# Nanobody mutants against ribonuclease VapC

Target, ribonuclease VapC: MGEGFLIDTNILIYYLADAMPEEELPKVEEILRKSFNVSIITKIEFLGWKGHTLEGFEKSKELISFAHVIPLTDEIADIAIELRRKVKVKLPDAVIAATALRHNLTLVTKNVKDFEKIEGLRIYNPFEKVDKRC

Starting nanobody (VHH): EVQLQASGGGLVQPGGSLRLSCAASGITGRLFSMSWYRQAPGKQREVVATIFIFGFTSYQDSVEGRFTISRDMAKNTVYLQMNSLKPEDTAVYFCNAEPYFSEEDDYWGQGTQVTVSS

This is the structural model for those sequences.
């Protein structure tokens, strides 16, 4: 049994730019190796990023070819519609959240505030310290 | 400065095995891939196996099932396990590292000779 993950665009960009927190890097790399799932929105955002050079774009296309790209199905769209009626969430984020919910995936993202109002959505933020209580 | 140190070549009988190693030092930033190329006398250098970022792999058709590329992240080293070697695998083998952000040329190691003959 393994936990499944959905990778947000910013995580890919930070990882590729060598900007991930060093302490969390081993966990992020394991996730990327074993559970490289992305929403169709993430594919569009990542490959459409203006920061790519021509060669960088071609490398990024090859990288995404290794991912499981989850399409925007009618079922996911219905979930996204429900989310946008219940909470203030931008359309791309609603589709990403709906994708994670439909497939029971933990969303890997830095943007916790954009997603924290969504019930049932599990979030892993590699940039946030885990509180240790006493 | 970047250095790729390839080793592990040698003379082996048909059907034998060899393991090539390529240790990388001085690399800054993220690599997109590391690859093994080979060049037989009178032929063009050709890619044999590639290991990409996140660990995905790709192989030349003629070696698939016989060769395995792998990487030790802690040692920053890539390996090529070559099994069921054939005389046509005889070549100088080179390791290559391709930066993800492509403003730099690829890095190349010196070759290591692999000879398969009885």
């Amino acid at each position: 049994m393994g936990e499944g993950f959905l990778i947000d665009t910013n995580i890919l960009i930070y990882y590729l730019a060598d900007a991930m927190p060093e302490e969390e890097l081993p966990k992020v790399e394991e996730i990327l190796r074993k559970s490289f799932n992305v929403s169709i929105i993430t594919k569009i955002e990542f490959l459409g990023w203006k920061g790519h050079t021509l060669e960088g774009f071609e490398k990024s296309k090859e990288l995404i070819s290794f991912a499981h790209v989850i399409p925007l199905t009618d079922e996911i769209a219905d979930i996204a519609i429900e989310l946008r009626r219940k909470v203030k969430v931008k359309l791309p984020d609603a589709v990403i959240a709906a994708t994670a919910l439909r497939h029971n995936l933990t969303l890997v993202t830095k943007n916790v505030k954009d997603f924290e109002k969504i019930e049932g959505l599990r979030i892993y933020n590699p940039f946030e310290k885990v509180d240790k209580r006493c | 400065e970047v250095q790729l140190q390839a080793s592990g070549g040698g003379l082996v009988q048909p059907g034998g095995s060899l393991r090539l190693s390529c240790a990388a030092s001085g690399i800054t930033g993220r690599l997109f891939s590391m690859s093994w190329y080979r060049q037989a006398p009178g032929k063009q250098r050709e890619v044999v196996a590639t290991i990409f970022i996140f660990g995905f792999t790709s192989y030349q058709d003629s070696v698939e099932g016989r060769f395995t590329i792998s990487r030790d992240m802690a040692k920053n080293t890539v390996y090529l396990q070559m099994n069921s070697l054939k005389p046509e695998d005889t070549a100088v083998y080179f390791c290559n590292a391709e930066p993800y952000f492509s403003e730099e040329d690829d890095y190349w190691g010196q070759g290591t000779q692999v000879t398969v003959s009885s």

Residues are numbered sequentially along each chain, with no antibody numbering scheme. All structures and binding effects described here are computed predictions, and none has been measured.

The site is mostly helical. The target presents a hydrophobic surface of Leu12, Tyr15, Leu16, Ala17, Leu32, Phe36, Leu63 and Phe66, bordered by Asp18 and Glu29 and by Glu55, Lys59, Ser60 and Glu62. The starting binder meets it with Arg30 and Phe32 of CDR1, Phe52, Ile53, Phe54 and Phe56 of CDR2, and residues 98 to 102 of CDR3. All mutations are in the binder. Each mutant is made from and compared with the template, the best design so far, which at first is the starting nanobody.

Mutant 1. Owing to Y100A/S102I, the complex is predicted to weaken. In the template, CDR3's Tyr100 packs against the target's Leu16 and hydrogen-bonds to its Ser60, while the binder's Ser102 rests on the target's Glu55. The mutant has no reliable pose from which to read new contacts. Alanine has neither the ring nor the hydroxyl of tyrosine, a plausible cost, but the bulkier isoleucine may also contribute.

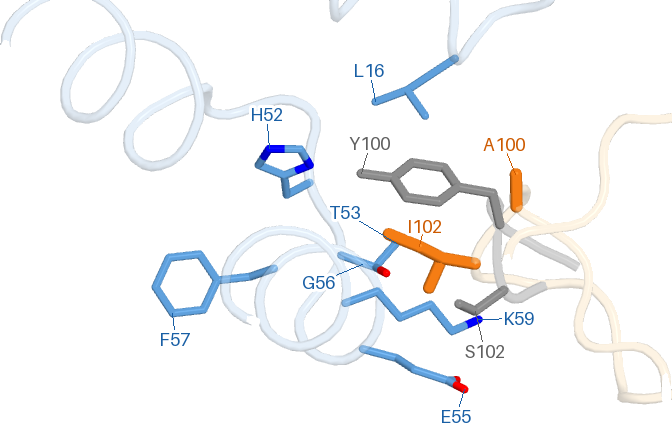
Y100A/S102I laid onto the template's pose near target Leu16, Glu55 and Lys59, with old side chains gray, new ones orange and target residues blue. These views use one predicted model apiece and draw its polar contacts as dashes; the text counts only contacts that most of the models share.

Mutant 2. After F54E, the binder is predicted to bind more loosely. Phe54 of CDR2 sits among the target's Leu12, Tyr15, Leu32, Phe36 and Leu63, and with glutamate there the binder cannot be placed with confidence. A carboxylate is costly to strip of water, and this largely nonpolar pocket probably offers little in return.

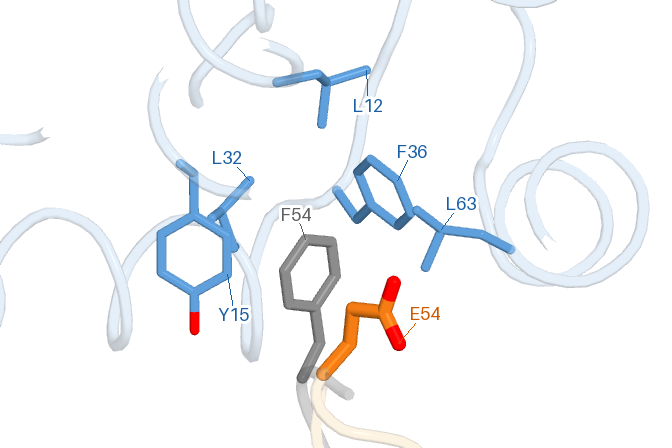
F54E laid onto the template's pose, with target Leu12, Tyr15, Leu32, Phe36 and Leu63.

Mutant 3. Following S58K, the modelled complex shows improved binding. Ser58 of CDR2 makes no lasting contact, whereas lysine forms a salt bridge with the target's Glu62 and packs against its Phe66. Length and charge both appear useful, since lysine can lay its methylenes along a ring and still bring its amine to a carboxylate. This mutant becomes the template.

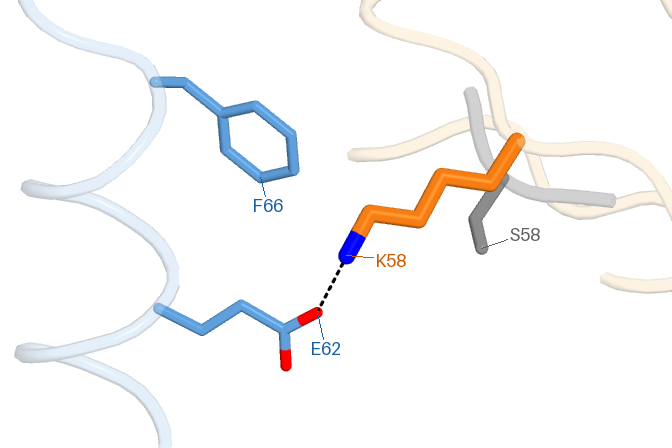
S58K with target Glu62 and Phe66.

Mutant 4. With F32W/P99V, the complex is predicted to hold about as well as before. Trp32 in CDR1 keeps the phenylalanine's contacts with the target's Lys59 and Glu62 and also reaches its Leu63. Val99 in CDR3 retains the proline's backbone hydrogen bond to that lysine, and the binder's Tyr100 gains one. However, the binder's Phe54, Phe56 and Lys58 lose their packing on the target's Leu12, Phe36 and Phe66, respectively. Gains and losses may cancel, and the template stays.

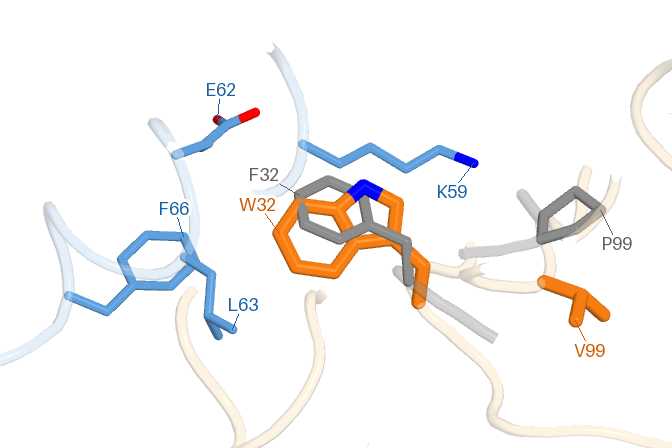
F32W/P99V with target Lys59, Glu62, Leu63 and Phe66.

Mutant 5. After Y100F/S102Q, the binder is expected to bind much more loosely. Phe100 still packs on the target's Leu16 and picks up a backbone hydrogen bond to its Lys59, but the bond to target Ser60 goes with the hydroxyl. The binder's Gln102 only grazes that lysine, much as the serine grazes it and the target's Glu55. The missing hydroxyl is the clearest suspect, although its effect cannot be separated from the glutamine's.

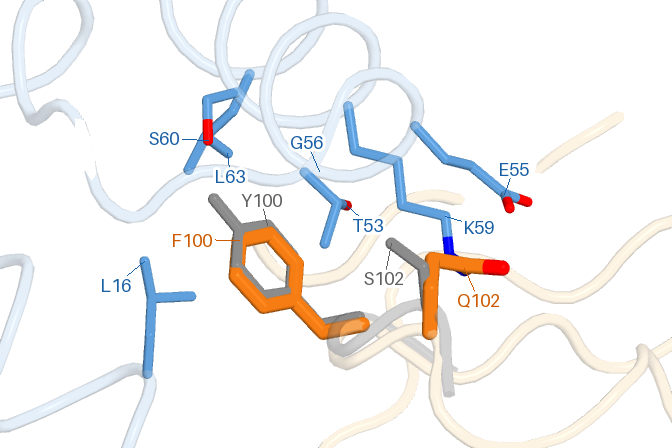
Y100F/S102Q with target Leu16, Glu55, Lys59 and Ser60.

Mutant 6. Following F54R/F101L, the predicted complex shows severely impaired binding. No dependable pose emerges. The mutations remove the CDR2 ring that fills the pocket around the target's Leu12 and Leu32, and the CDR3 ring that covers its Leu16 and Ala17. Given the result with glutamate, the pocket seems to suit neither charge, though Leu101 may share the cost.

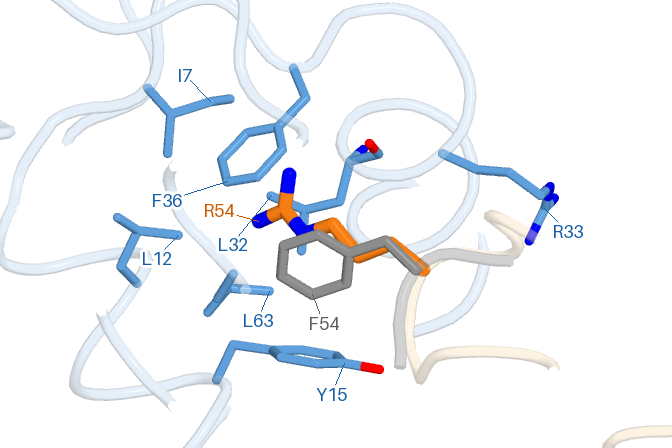
F54R laid onto the template's pose, with target Leu12, Tyr15, Leu32, Arg33, Phe36 and Leu63.

Mutant 7. Owing to R30Y/F56W, the modelled complex weakens sharply. In the template, CDR1's Arg30 forms salt bridges with the target's Asp18 and Glu29, hydrogen-bonds to the backbone of its Tyr15 and packs on Tyr15 and Leu16. CDR2's Phe56 lies against the target's Phe36 and Phe66. The mutant's placement is too uncertain to assign contacts. Tyrosine cannot supply the salt bridges and tryptophan may be too large, so either could be responsible.

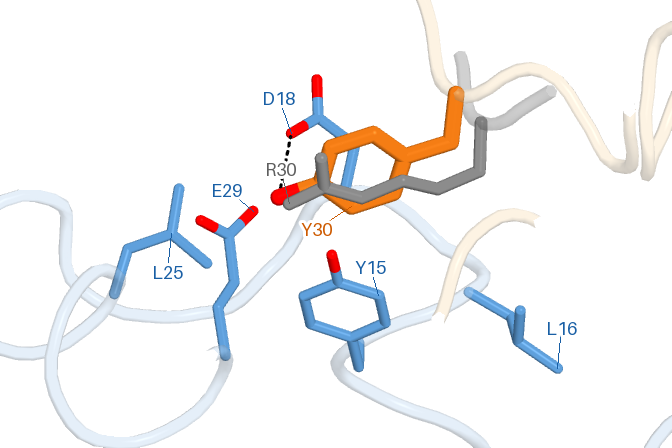
R30Y with target Tyr15, Leu16, Asp18, Leu25 and Glu29.

Mutant 8. After F52Y/F54Q, the binder is expected to bind far more loosely. The template's Phe52 packs on the target's Glu62 and Phe66, and its Phe54 occupies the hydrophobic pocket, but the mutant settles into no convincing pose. Glutamine is neutral, which suggests that losing the ring or burying a polar group at position 54 is harmful even without a charge. The hydroxyl added at position 52 remains another possible cause.

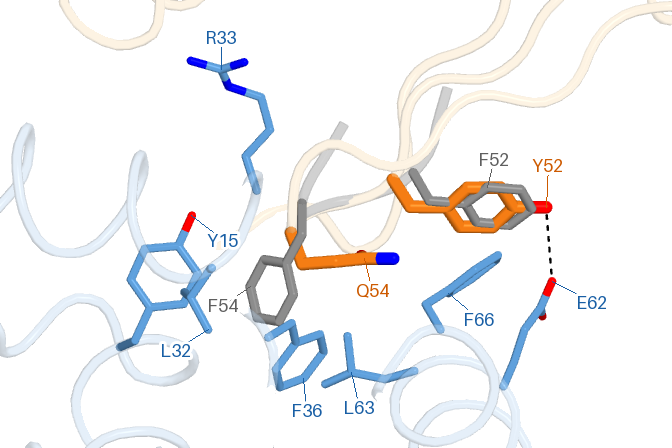
F52Y/F54Q with target Tyr15, Leu32, Phe36, Glu62, Leu63 and Phe66.

Mutant 9. Following F56L/F101W, the computed complex shows impaired binding. Leu56 in CDR2 keeps the target's Phe66 but no longer reaches its Phe36. Trp101 in CDR3 packs on the target's Leu16 and hydrogen-bonds to its backbone, while giving up Ala17. The binder's Phe52 and Lys58 also lose the target's Glu62, and its Phe54 loses target Leu12. CDR2 as a whole appears less well seated, though neither mutation is tested alone.

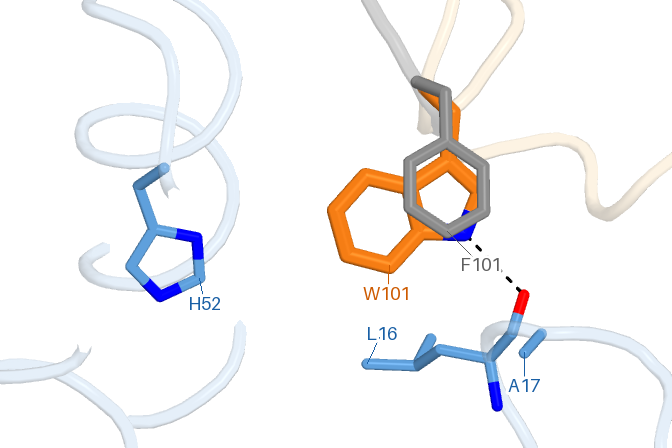
F101W with target Leu16, Ala17 and His52.

Mutant 10. Owing to F56M/E98Y, the complex is expected to weaken. The binder's Met56, like leucine, touches the target's Phe66 but not its Phe36, hinting that a flat ring is better at spanning them. In CDR3, Tyr98 packs on the target's Glu55 and Lys59 and hydrogen-bonds to Glu55, but forfeits the glutamate's salt bridge to Lys59. The new contacts apparently do not cover the combined losses.

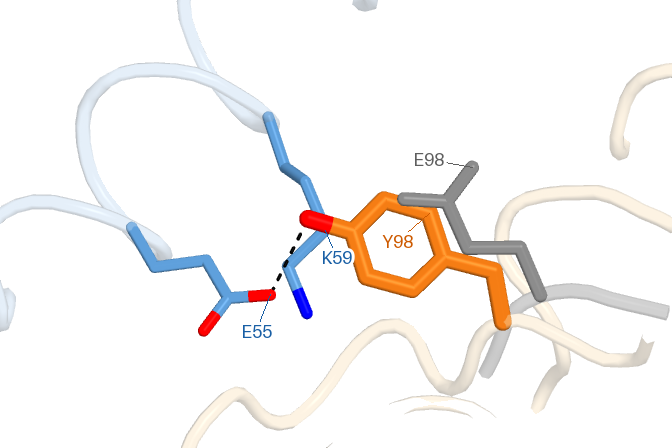
E98Y with target Glu55 and Lys59.

Mutant 11. After Y100N, the binder is predicted to bind more loosely. Asn100 still packs on the target's Leu16, and it trades the hydrogen bond to Ser60 for bonds to the target's Asp18 and the backbone of its Tyr15 and Leu16. The binder's Arg30 leaves target Leu16 and gains contacts with Tyr15 and Leu25. The binder's Phe32 picks up that same Leu16, while its Phe54 loses target Leu12. This single mutation shows that tyrosine is preferred here, probably for its bulk and its reach to the serine. Extra hydrogen bonds need not help, since each must replace a bond to water.

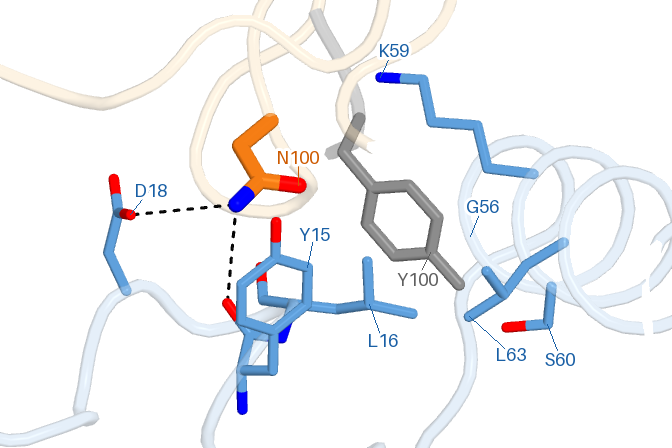
Y100N with target Tyr15, Leu16, Asp18, Lys59 and Ser60.

Mutant 12. Following Y100L/S102A, the modelled complex shows greatly impaired binding. Its pose is unresolved. Leucine could in principle cover the target's Leu16 as the binder's Tyr100 does, but its side chain cannot hydrogen-bond to target Ser60. Since the binder's Ser102 only brushes the target, the tyrosine is the likelier loss, although the pair leaves this unproven.

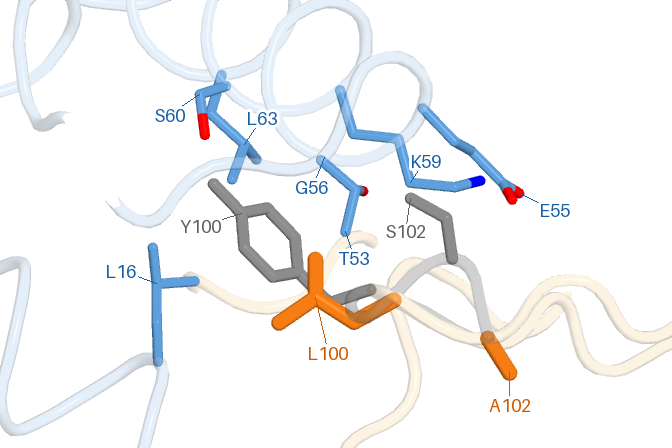
Y100L/S102A laid onto the template's pose near target Leu16, Glu55, Lys59 and Ser60.

Mutant 13. With S33A, the complex is predicted to stay about as strong as before. Neither serine nor alanine at this CDR1 position makes a persistent contact with the target, so the hydroxyl seems dispensable. The template is unchanged.

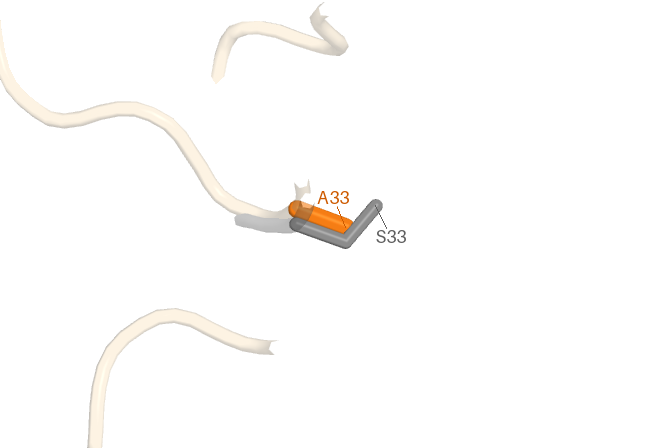
S33A, with no target residue close enough to be drawn.

Mutant 14. After F101I, the binder is expected to bind much as before. The CDR3 ring's packing on the target's Leu16 and Ala17 disappears, and isoleucine merely skims the target's Lys59. Meanwhile the binder's Arg30 gains packing on target Asp18, and its Tyr100 gains a backbone hydrogen bond to target Lys59. Either these compensate or the ring contributes little. The template keeps Phe101.

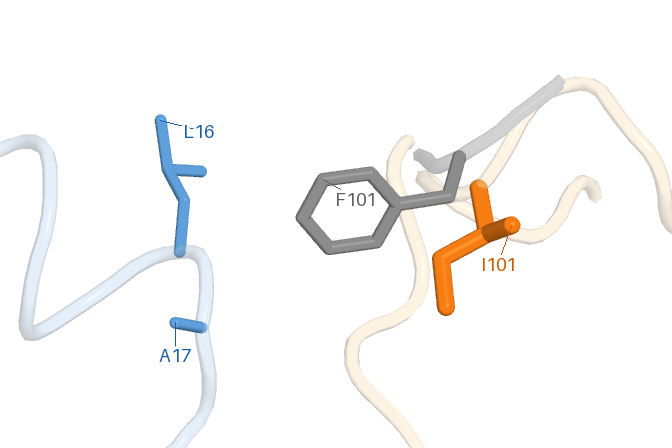
F101I with target Leu16 and Ala17.

Mutant 15. Following S102G/D106N, the predicted complex shows essentially unchanged binding. Gly102 in CDR3, like serine, has only glancing contact with the target's Glu55 and Lys59, and the binder's residue 106 makes no steady contact as aspartate or asparagine. The serine side chain therefore seems unnecessary, which points further toward Tyr100 in the earlier pairs, without clearing larger residues at 102. Neither mutation is carried forward.

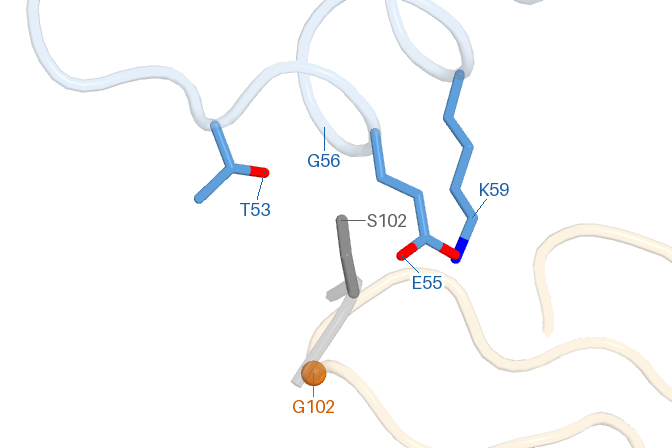
S102G with target Thr53, Glu55, Gly56 and Lys59.

Mutant 16. Owing to F54W/P99L, the complex is predicted to strengthen. Trp54 in CDR2 keeps all the phenylalanine's pocket contacts, extends to the target's Arg33 and hydrogen-bonds to its Tyr15. Leu99 in CDR3 preserves the backbone hydrogen bond to the target's Lys59, and the binder's Tyr100 adds one, as it does in mutants that bring no gain. An indole offers more nonpolar surface along with a hydrogen-bond donor, making Trp54 the more plausible cause, but it is not isolated from Leu99. This pair enters the template.

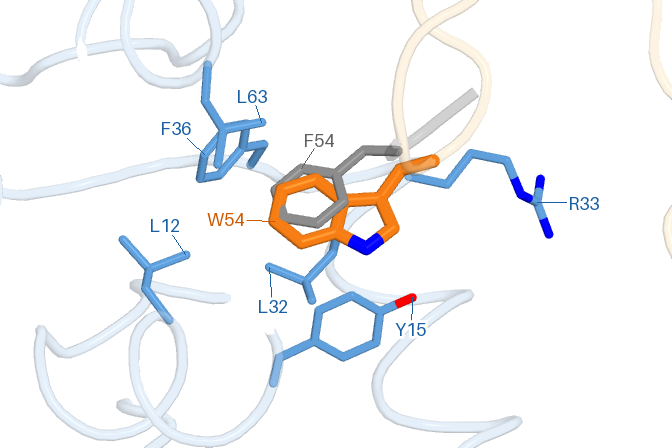
F54W with target Leu12, Tyr15, Leu32, Arg33, Phe36 and Leu63.

Mutant 17. After G55D/D105T, the binder is predicted to bind tighter. Neither original residue has a stable contact with the target. Asp55 in CDR2 now forms a salt bridge with the target's Arg33, and Thr105 in CDR3 lightly touches the target's Glu55. The acid sits next to the pocket residue, where it finds a partner of opposite charge. Removing the binder's Asp105 may also ease repulsion from that target glutamate, so the credit cannot be divided. Both mutations are kept.

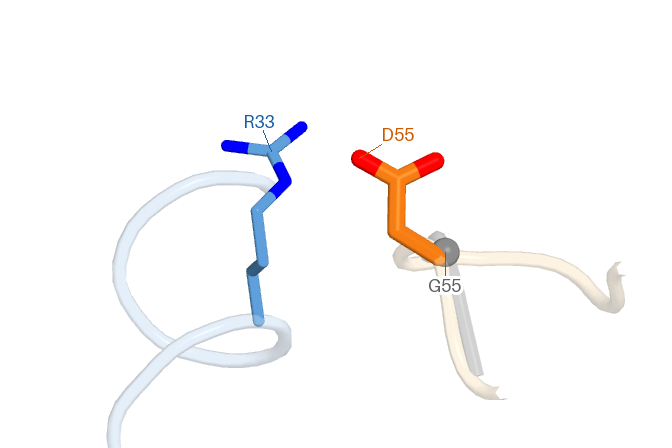
G55D with target Arg33.

The best design overall is mutant 17, which carries F54W/G55D/S58K/P99L/D105T. It is predicted to bind far better than the starting nanobody, though confidence in its modelled interface is only moderate.

Final nanobody: EVQLQASGGGLVQPGGSLRLSCAASGITGRLFSMSWYRQAPGKQREVVATIFIWDFTKYQDSVEGRFTISRDMAKNTVYLQMNSLKPEDTAVYFCNAELYFSEETDYWGQGTQVTVSS

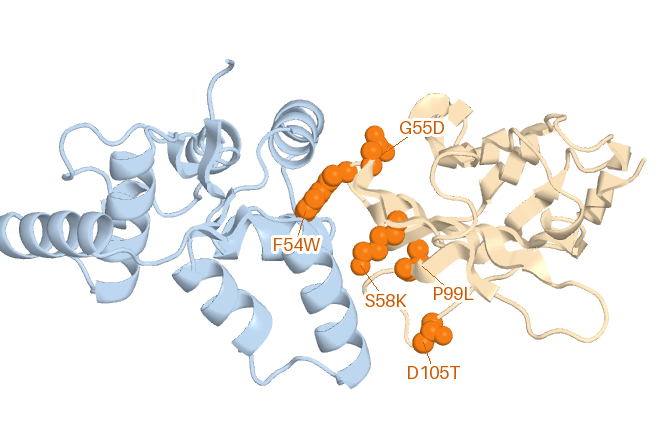
The whole final complex, with the target pale blue, the binder pale orange and side chains that differ from the start as orange spheres.

The predictions favor an aromatic core in CDR2. Binder position 54 needs a large ring for the pocket formed by the target's Leu12, Tyr15, Leu32, Phe36 and Leu63, and the best design uses tryptophan. Phenylalanines at binder positions 52 and 56 cover the target's Phe66, with the latter also reaching its Phe36. In CDR3, the predictions favor tyrosine at 100, which both packs on the target's Leu16 and hydrogen-bonds to its Ser60.

Around this core, they favor complementary charges: binder Lys58 for target Glu62, binder Asp55 for target Arg33, binder Arg30 for target Asp18 and binder Glu98 for target Lys59. Only the first is supported by a single mutation. Binder positions 33, 99, 101, 102 and 106 appear to tolerate at least some substitution. The changes to avoid, on these predictions, are a charge or amide in place of the ring at binder position 54, replacement of Tyr100 and, less certainly, loss of Arg30 or Phe56.